Client: What is the target, and where does the binder sit?

Consultant: It is 5-formyltetrahydrofolate cyclo-ligase from Desulfovibrio, an enzyme of folate metabolism. The site combines helices, strands and loops, with many aromatic and aliphatic side chains and several charged ones.

Client: The binder is a nanobody, with residues numbered sequentially along each chain.

Target sequence: MYPTLFCKESTMSITPLPEQKKALRSRLLRARRAVPPDQRQELAARAHGHLLVSRVWREARAVALYVSLPDELDTAPLLDAAWHAGKTLYLPRVRQQYGLMDFVAVHNRDELRSGPFNLLEPLDSLPGFGPEQAGGDFCPDLFVVPGVGFDRQGRRLGFGGGYYDRFLSGVRQAAADTPPSLVGLCYACQLLDALPAEAWDERMTHICTDEEWLCL

Starting binder: QVQLQESGGGLVQAGSSLRLACAATGSTFSKYAMGWYRQAPGKQRGMVAIIRSGGSTNYADSVKGRFTISRDNAKNTVYLQMNSLKPEDTATYYCHAIPDDLSVPYFLRPRYWGQGTQVTVSS

Co-folded model of the target and the binder:
Amino acid sequence: MYPTLFCKESTMSITPLPEQKKALRSRLLRARRAVPPDQRQELAARAHGHLLVSRVWREARAVALYVSLPDELDTAPLLDAAWHAGKTLYLPRVRQQYGLMDFVAVHNRDELRSGPFNLLEPLDSLPGFGPEQAGGDFCPDLFVVPGVGFDRQGRRLGFGGGYYDRFLSGVRQAAADTPPSLVGLCYACQLLDALPAEAWDERMTHICTDEEWLCL
Amino acid sequence: QVQLQESGGGLVQAGSSLRLACAATGSTFSKYAMGWYRQAPGKQRGMVAIIRSGGSTNYADSVKGRFTISRDNAKNTVYLQMNSLKPEDTATYYCHAIPDDLSVPYFLRPRYWGQGTQVTVSS
């Protein structure tokens, strides 16, 4: 019998949290881009099917959506669904000051224009709502939230600028008695068992993918 | 941060040409999509032309064939060559920059604007 001298130790590195998030964003974005273009419409339709029949969507009178990138899970049908159902639709807009955003009520397609990269955006003249206005004239029942990734505890890995985290924290503070539902929307390949996250990050109340609808 | 300064505007007659320039300072210019927007009084500010970091371009239908956007990354400058100008091209023209990173939703990318340069086309 040869002595079993030692198990070889694998090389381990202790990576600071910001570097872990950056590496994970790169991996998840590659996975998203790898979703075959000819499957994207069907996968999106599956996710829409989960969301549109949900109680959260059906009971929402006002929804905050976003305009998806070409390789993101498509949101365009959700905009149409919101208008056809008579919901108030809000879309995000970055302010000139770095790190700040607001939401703009968009009542129909005439209030959208083609922006950079041929993506639709709200007209400049439309008034925006900050998070401090939540619970008053700005009253979304539901935010559908983009992210690079999500986990099964409702954590979200964003794009690095903190825009949604700051905005949603402000909404929670301003509308603490009537907080909106927060639905993370992504492809199934962007949903992990666990993400590194800050303790103060806003948690999703639901996750919607092409494969499942998670209530958290 | 990116700072943008336009030049080259003025008053010209219909059918004339103008060349706008926009000098950028600050962050790495070569990683930005650069563009020109315009706003006539009482109208919404609208896209005129955009040039991607890789050089591909897109134009508003109203200017296709007449306007050409180009960039010089060595000089951190974007240009708009405007030919066959019409009175309806009268507007304030704004230089625009946005990071050309398709992994981030464009509504989450910081946008930078110049102060604007006036173009007036008389008939």

Consultant: Its CDR3 loop makes most of the contacts, helped by CDR1, CDR2 and the framework. However plausible they sound, all structures and binding effects here are computed, not measured.

Client: If the binder carried L102V, in CDR3, would binding get stronger?

Consultant: No, predicted binding stays about the same. Leucine and valine both just graze the target's Arg32 and Leu69, so shortening the side chain probably costs little. The binder's Gln44 loses a hydrogen bond to the backbone of target Ser125. The starting design remains the running best.

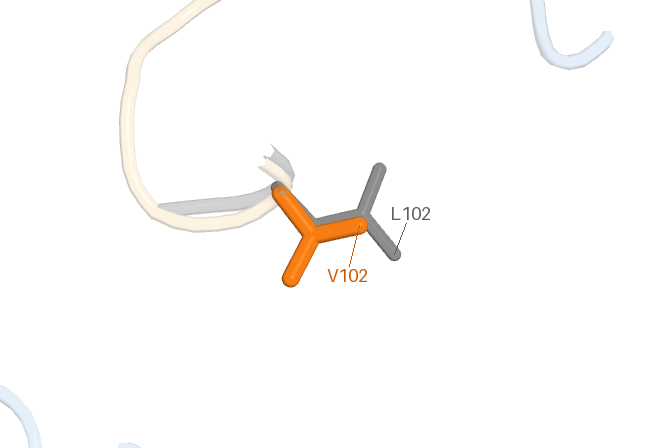
The L102V edit, with the old side chain gray and the new one orange; target residues, blue in close-ups, are too distant to appear here. Throughout, dashed lines are the polar contacts of just the one model drawn; some don't hold up in repeat predictions, and the text doesn't count them.

Client: Assume K31T in CDR1 and S103N in CDR3 are introduced. Is binding predicted to drop?

Consultant: No, it's predicted to rise, and both edits enter the running best. Binder position 31 has no stable contact either way. Asn103 keeps serine's packing against target Leu29, and its longer amide adds a hydrogen bond to target Arg33. That bond is a plausible cause, but this step doesn't separate the edits.

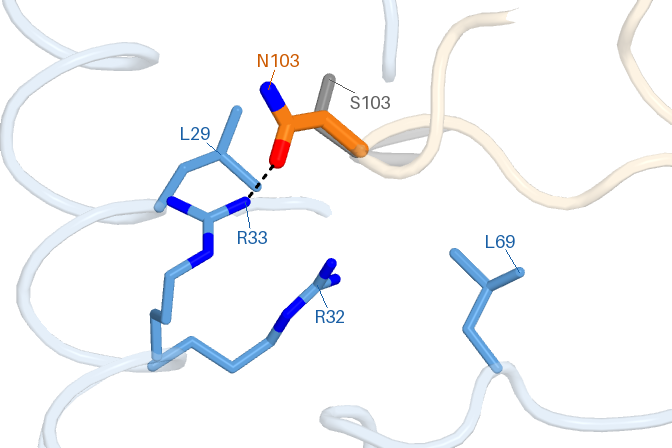
S103N beside target Leu29, Arg32, Arg33 and Leu69.

Client: After R52L in CDR2 and F107G in CDR3, does the binder bind more or less avidly?

Consultant: Far less avidly, the prediction says, so neither is kept. Leu52 rests against target Phe117 as arginine did. Gly107, however, gives up the ring's packing against target Tyr66, Pro92 and Tyr164, and may loosen the loop. That makes it the likelier culprit, though R52L could contribute.

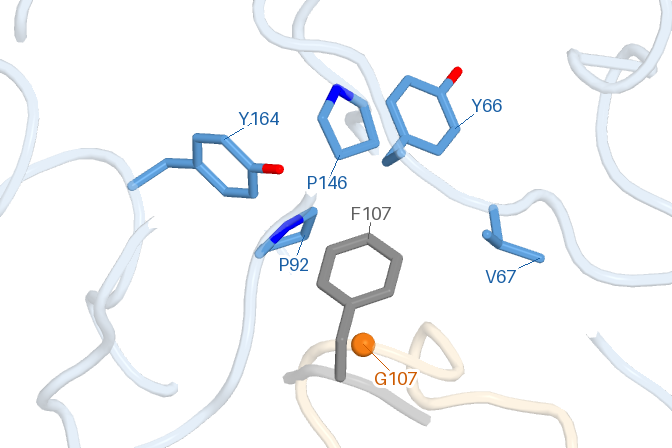
F107G among target Tyr66, Pro92 and Tyr164.

Client: Is P110W, in CDR3, predicted to strengthen or weaken binding?

Consultant: Neither; predicted binding stays about level, and proline stays. Proline touches target Tyr98, while tryptophan also spreads over the neighbouring Gln96 and Gln97. Meanwhile, binder Arg111 loses contact with target Val94. Covering more of this partly polar surface apparently brings no net benefit.

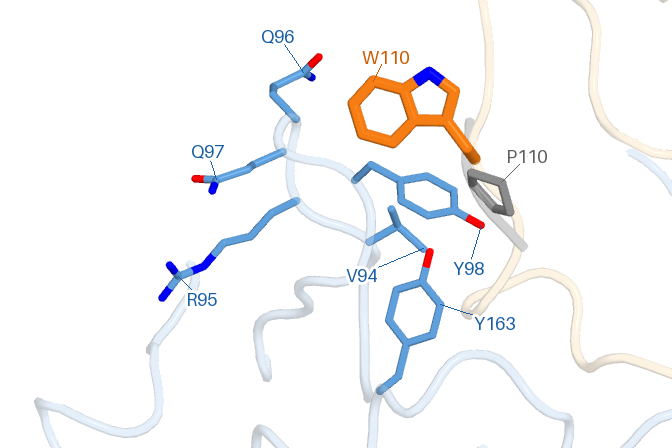
P110W near target Gln96, Gln97 and Tyr98.

Client: Does N103P make this a better binder?

Consultant: No, it is predicted to be a worse one, so asparagine stays. Proline still meets target Leu29 but cannot supply the side-chain hydrogen bond to target Arg33, and it restricts the backbone. The salt bridge from binder Arg45 to target Asp124 also goes, so the cost may be spread out.

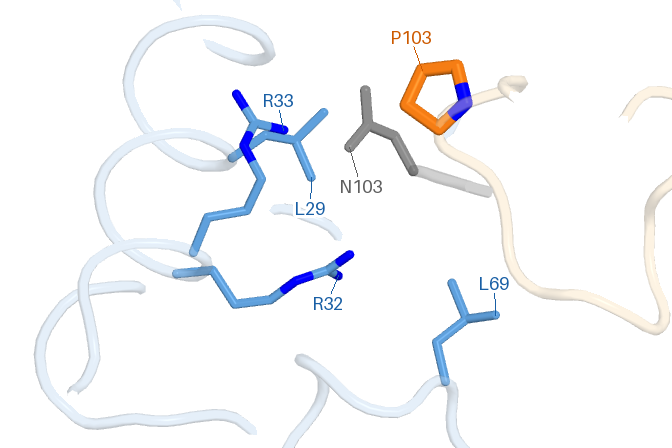
N103P with target Leu29, Arg32 and Arg33.

Client: With F107G and L108N together in CDR3, would the binder hold on more firmly?

Consultant: No, it is expected to hold far less firmly, and both are dropped. Phe107 lies against target Tyr66, Pro92 and Tyr164, and Leu108 against target Met101, Phe159, Tyr163 and Tyr164. The variant can't be placed reliably, so its contacts are unknown. Removing two adjacent hydrophobic side chains plausibly undermines the fit to this nonpolar patch.

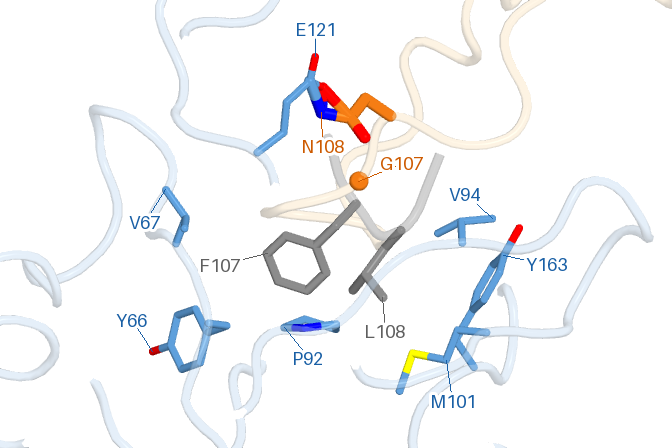
F107G and L108N with target Tyr66, Pro92, Met101 and Tyr163.

Client: If CDR3 carried R109L, would binding get stronger?

Consultant: Yes, predicted binding strengthens, and Leu109 joins the running best. Arginine lies against target Phe117, whereas leucine only brushes it, but binder Leu102 now settles against that ring. A few contacts elsewhere vanish. The loop may sit better without the charge, though the contacts don't clearly explain the gain.

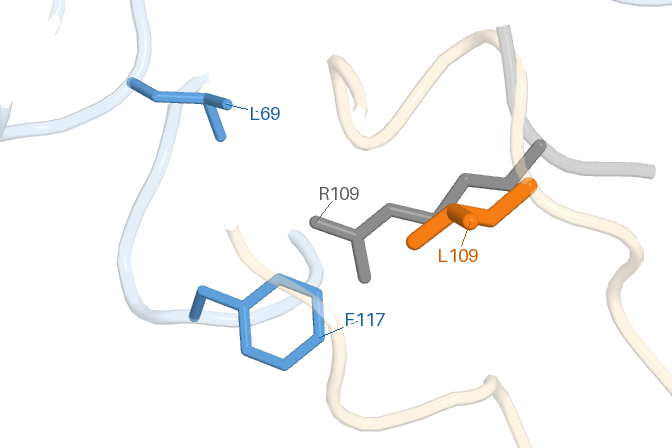
R109L near target Leu69 and Phe117.

Client: Assume F107M and L108M are introduced. Is binding predicted to drop?

Consultant: Yes, it's predicted to drop sharply, so the running best stands. At binder position 107, methionine keeps target Pro92 but trades Tyr66 and Tyr164 for Val67, Glu121 and Pro122. At 108, it keeps target Tyr163 and adds Pro92, Val94, Met101 and Tyr164. Contacts remain plentiful, so perhaps two flexible chains are costly to order. Neither edit can be blamed alone.

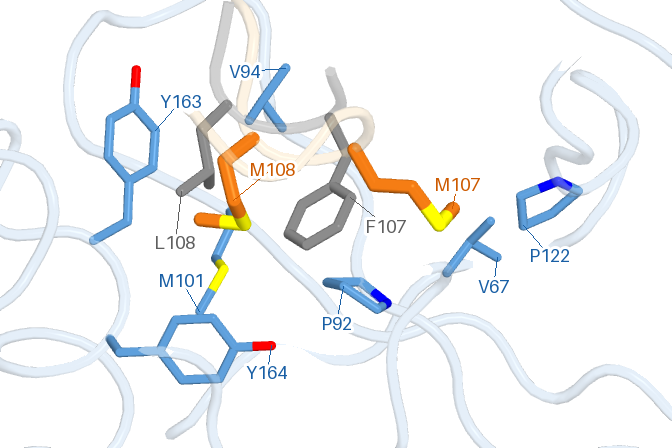
F107M and L108M amid target Val67, Pro92, Met101 and Tyr163.

Client: After D100G, in CDR3, is binding more or less avid?

Consultant: Much less avid, as modelled, and aspartate stays. Asp100 only skims target Phe117, and glycine makes no lasting contact. Yet the binder shifts, and its framework residues Gln44 and Arg45 lose hydrogen bonds to target Ser125 and Arg113. Aspartate may therefore help shape the loop in a way flexible glycine cannot.

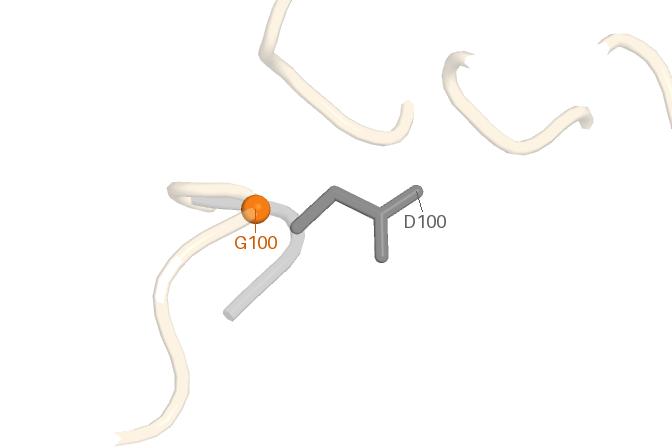
D100G, with the old binder laid onto the new pose and no target residue near enough to draw.

Client: Is R111Y, in CDR3, predicted to strengthen or weaken binding?

Consultant: It's predicted to weaken it, so arginine is retained. Arg111 leans on target Pro116 and forms a salt bridge with target Glu121. Tyrosine loses both and scarcely reaches target Gln96. A neutral ring cannot replace the charge pairing, which probably explains the decline.

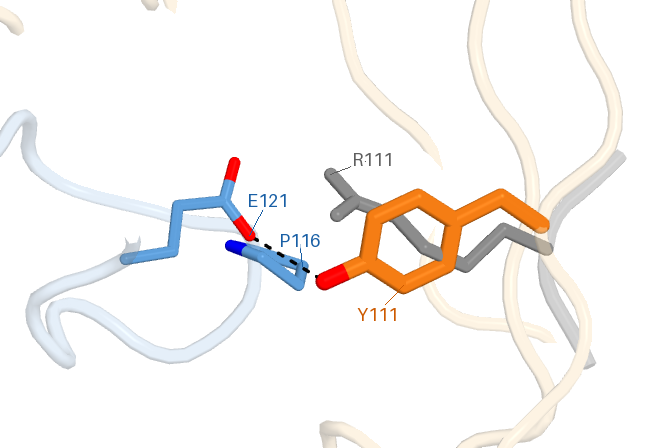
R111Y with target Pro116 and Glu121.

Client: Does F107A make this a better binder?

Consultant: Yes, by prediction it does, and this becomes the running best. Alanine gives up target Tyr66 and Tyr164 but keeps Pro92, and it recovers a backbone-to-backbone hydrogen bond with target Val94 that the starting design had. Binder Tyr106 rearranges its contacts, and binder Tyr37 meets target Arg113. A methyl group may let the backbone seat closely without glycine's floppiness, although glycine appears here only alongside other edits.

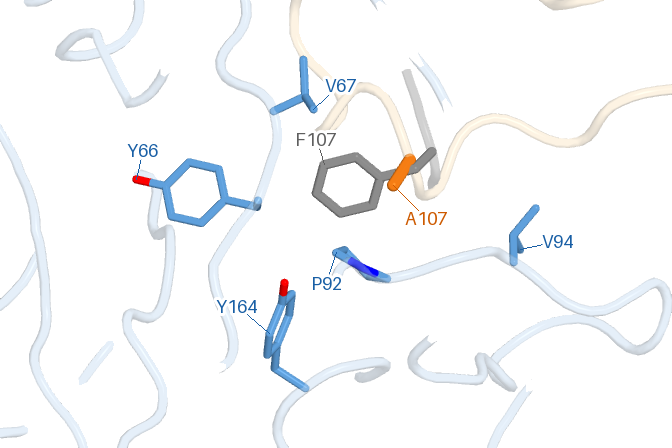
F107A among target Tyr66, Pro92, Val94 and Tyr164.

Client: With P105L in CDR3, would the binder hold on more firmly?

Consultant: No, its predicted hold is far weaker, and proline is kept. Proline sits against target Phe159; leucine also reaches target Tyr66, Pro146 and Tyr164. However, binder Tyr37 and Met47 lose target Arg113 and Ser114. Proline's compact, rigid ring may set a loop shape that lets CDR3 and the framework engage together.

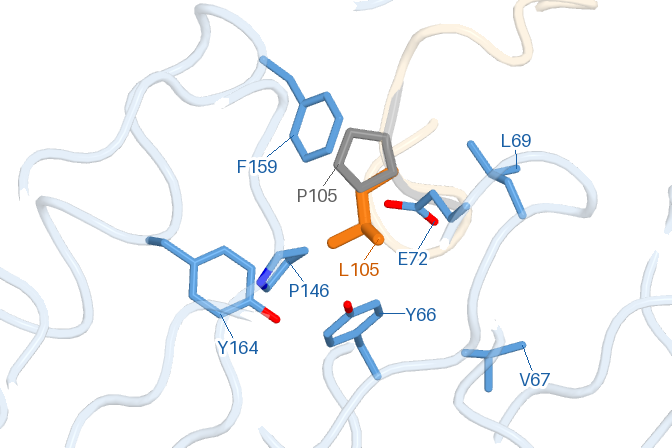
P105L with target Tyr66, Pro146, Phe159 and Tyr164.

Client: If the binder carried P110K, would binding get stronger?

Consultant: No, it is predicted to weaken greatly, so the edit is discarded. Pro110 now only grazes target Val94. Lysine contacts target Gln96 and hydrogen-bonds to its backbone, but binder Arg45 loses its salt bridge to target Asp124, and binder Arg111 ends up near the like-charged target Arg113. Since tryptophan is tolerated in an earlier design, added charge seems a likelier problem than losing proline.

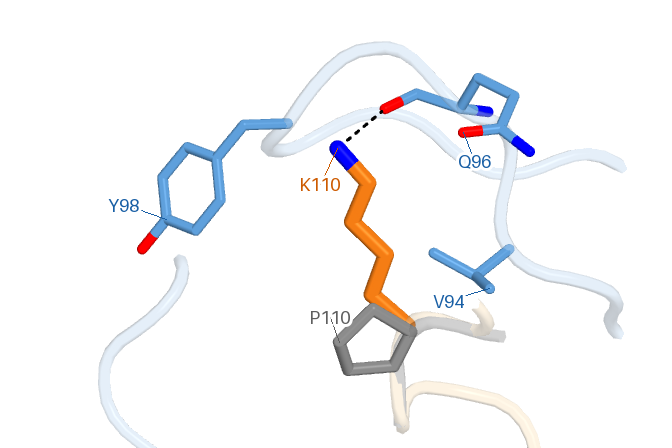
P110K beside target Val94, Gln96 and Tyr98.

Client: Assume A107R is introduced. Is binding predicted to drop?

Consultant: Yes, the predicted drop is large, and alanine stays. Arginine forms a salt bridge with target Glu72 and touches target Tyr66, Leu119 and Pro146, but forfeits alanine's contacts with target Pro92 and Val94. The binder shifts and loses framework hydrogen bonds. The long, charged chain seems to fit only by displacing the interface.

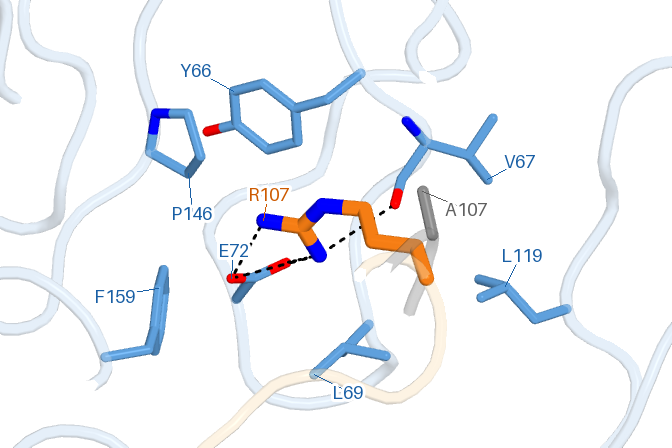
A107R with target Tyr66, Glu72, Leu119 and Pro146.

Client: After Y106V, in CDR3, does the binder bind more or less avidly?

Consultant: Far less avidly in the prediction, so tyrosine remains. Tyr106 nestles among target Val67, Leu69, Pro116, Phe117, Leu119 and Leu120, hydrogen-bonding to the backbones of Pro116 and Leu119. Valine keeps only the packing against Phe117 and Leu119. It is probably too short for this space, and it has no hydroxyl.

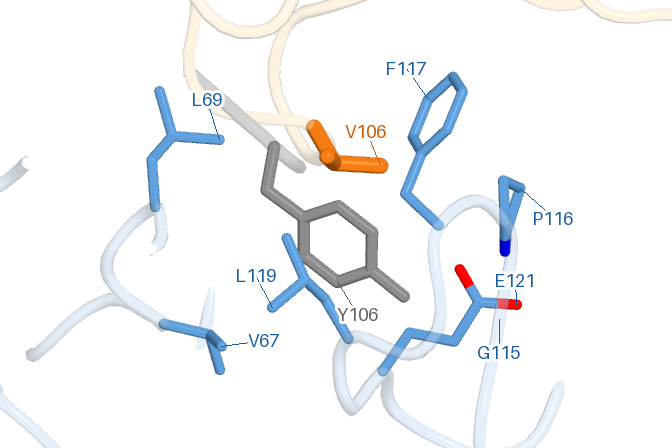
Y106V among target Val67, Leu69, Pro116, Phe117 and Leu119.

Client: Which design comes out best overall?

Consultant: The one carrying K31T, S103N, F107A and R109L. It is predicted to bind far better than the start, with a confidently modelled interface.

Final binder: QVQLQESGGGLVQAGSSLRLACAATGSTFSTYAMGWYRQAPGKQRGMVAIIRSGGSTNYADSVKGRFTISRDNAKNTVYLQMNSLKPEDTATYYCHAIPDDLNVPYALLPRYWGQGTQVTVSS

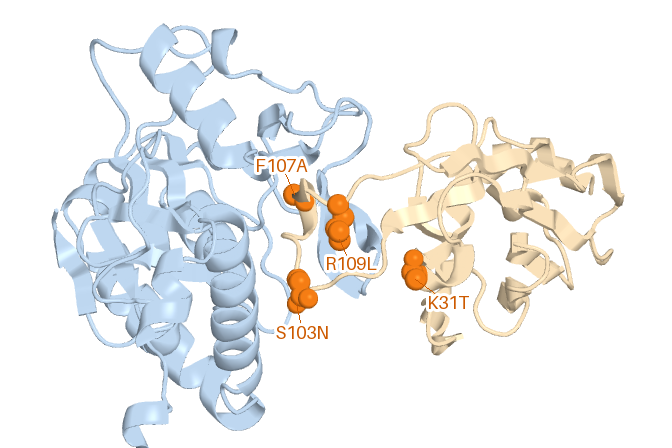
The whole final complex, with the target pale blue, the binder pale orange and the side chains that differ from the start as orange spheres.

Client: So what does this target want from a binder?

Consultant: The predictions favor a well-shaped, largely hydrophobic CDR3. Binder Tyr106 supplies a large ring that can also hydrogen-bond, and Leu108 covers target Met101, Phe159, Tyr163 and Tyr164. Between them, small Ala107 pairs its backbone with target Val94. Binder Pro105 and Asp100 appear to support the loop's shape, and leucine is preferred to arginine at 109.

They also favor matched polar partners: binder Arg111 with target Glu121, and probably binder Asn103 with target Arg33. Several binder side chains gather around target Phe117, while the framework's Gln44 and Arg45 hold target Ser125 and Asp124.

The predictions argue against glycine at binder position 100, leucine at 105, valine at 106, arginine at 107 and lysine at 110, and against flexible or polar pairs at 107 and 108. Above all, they discourage extra local contacts that come at the expense of the framework's grip.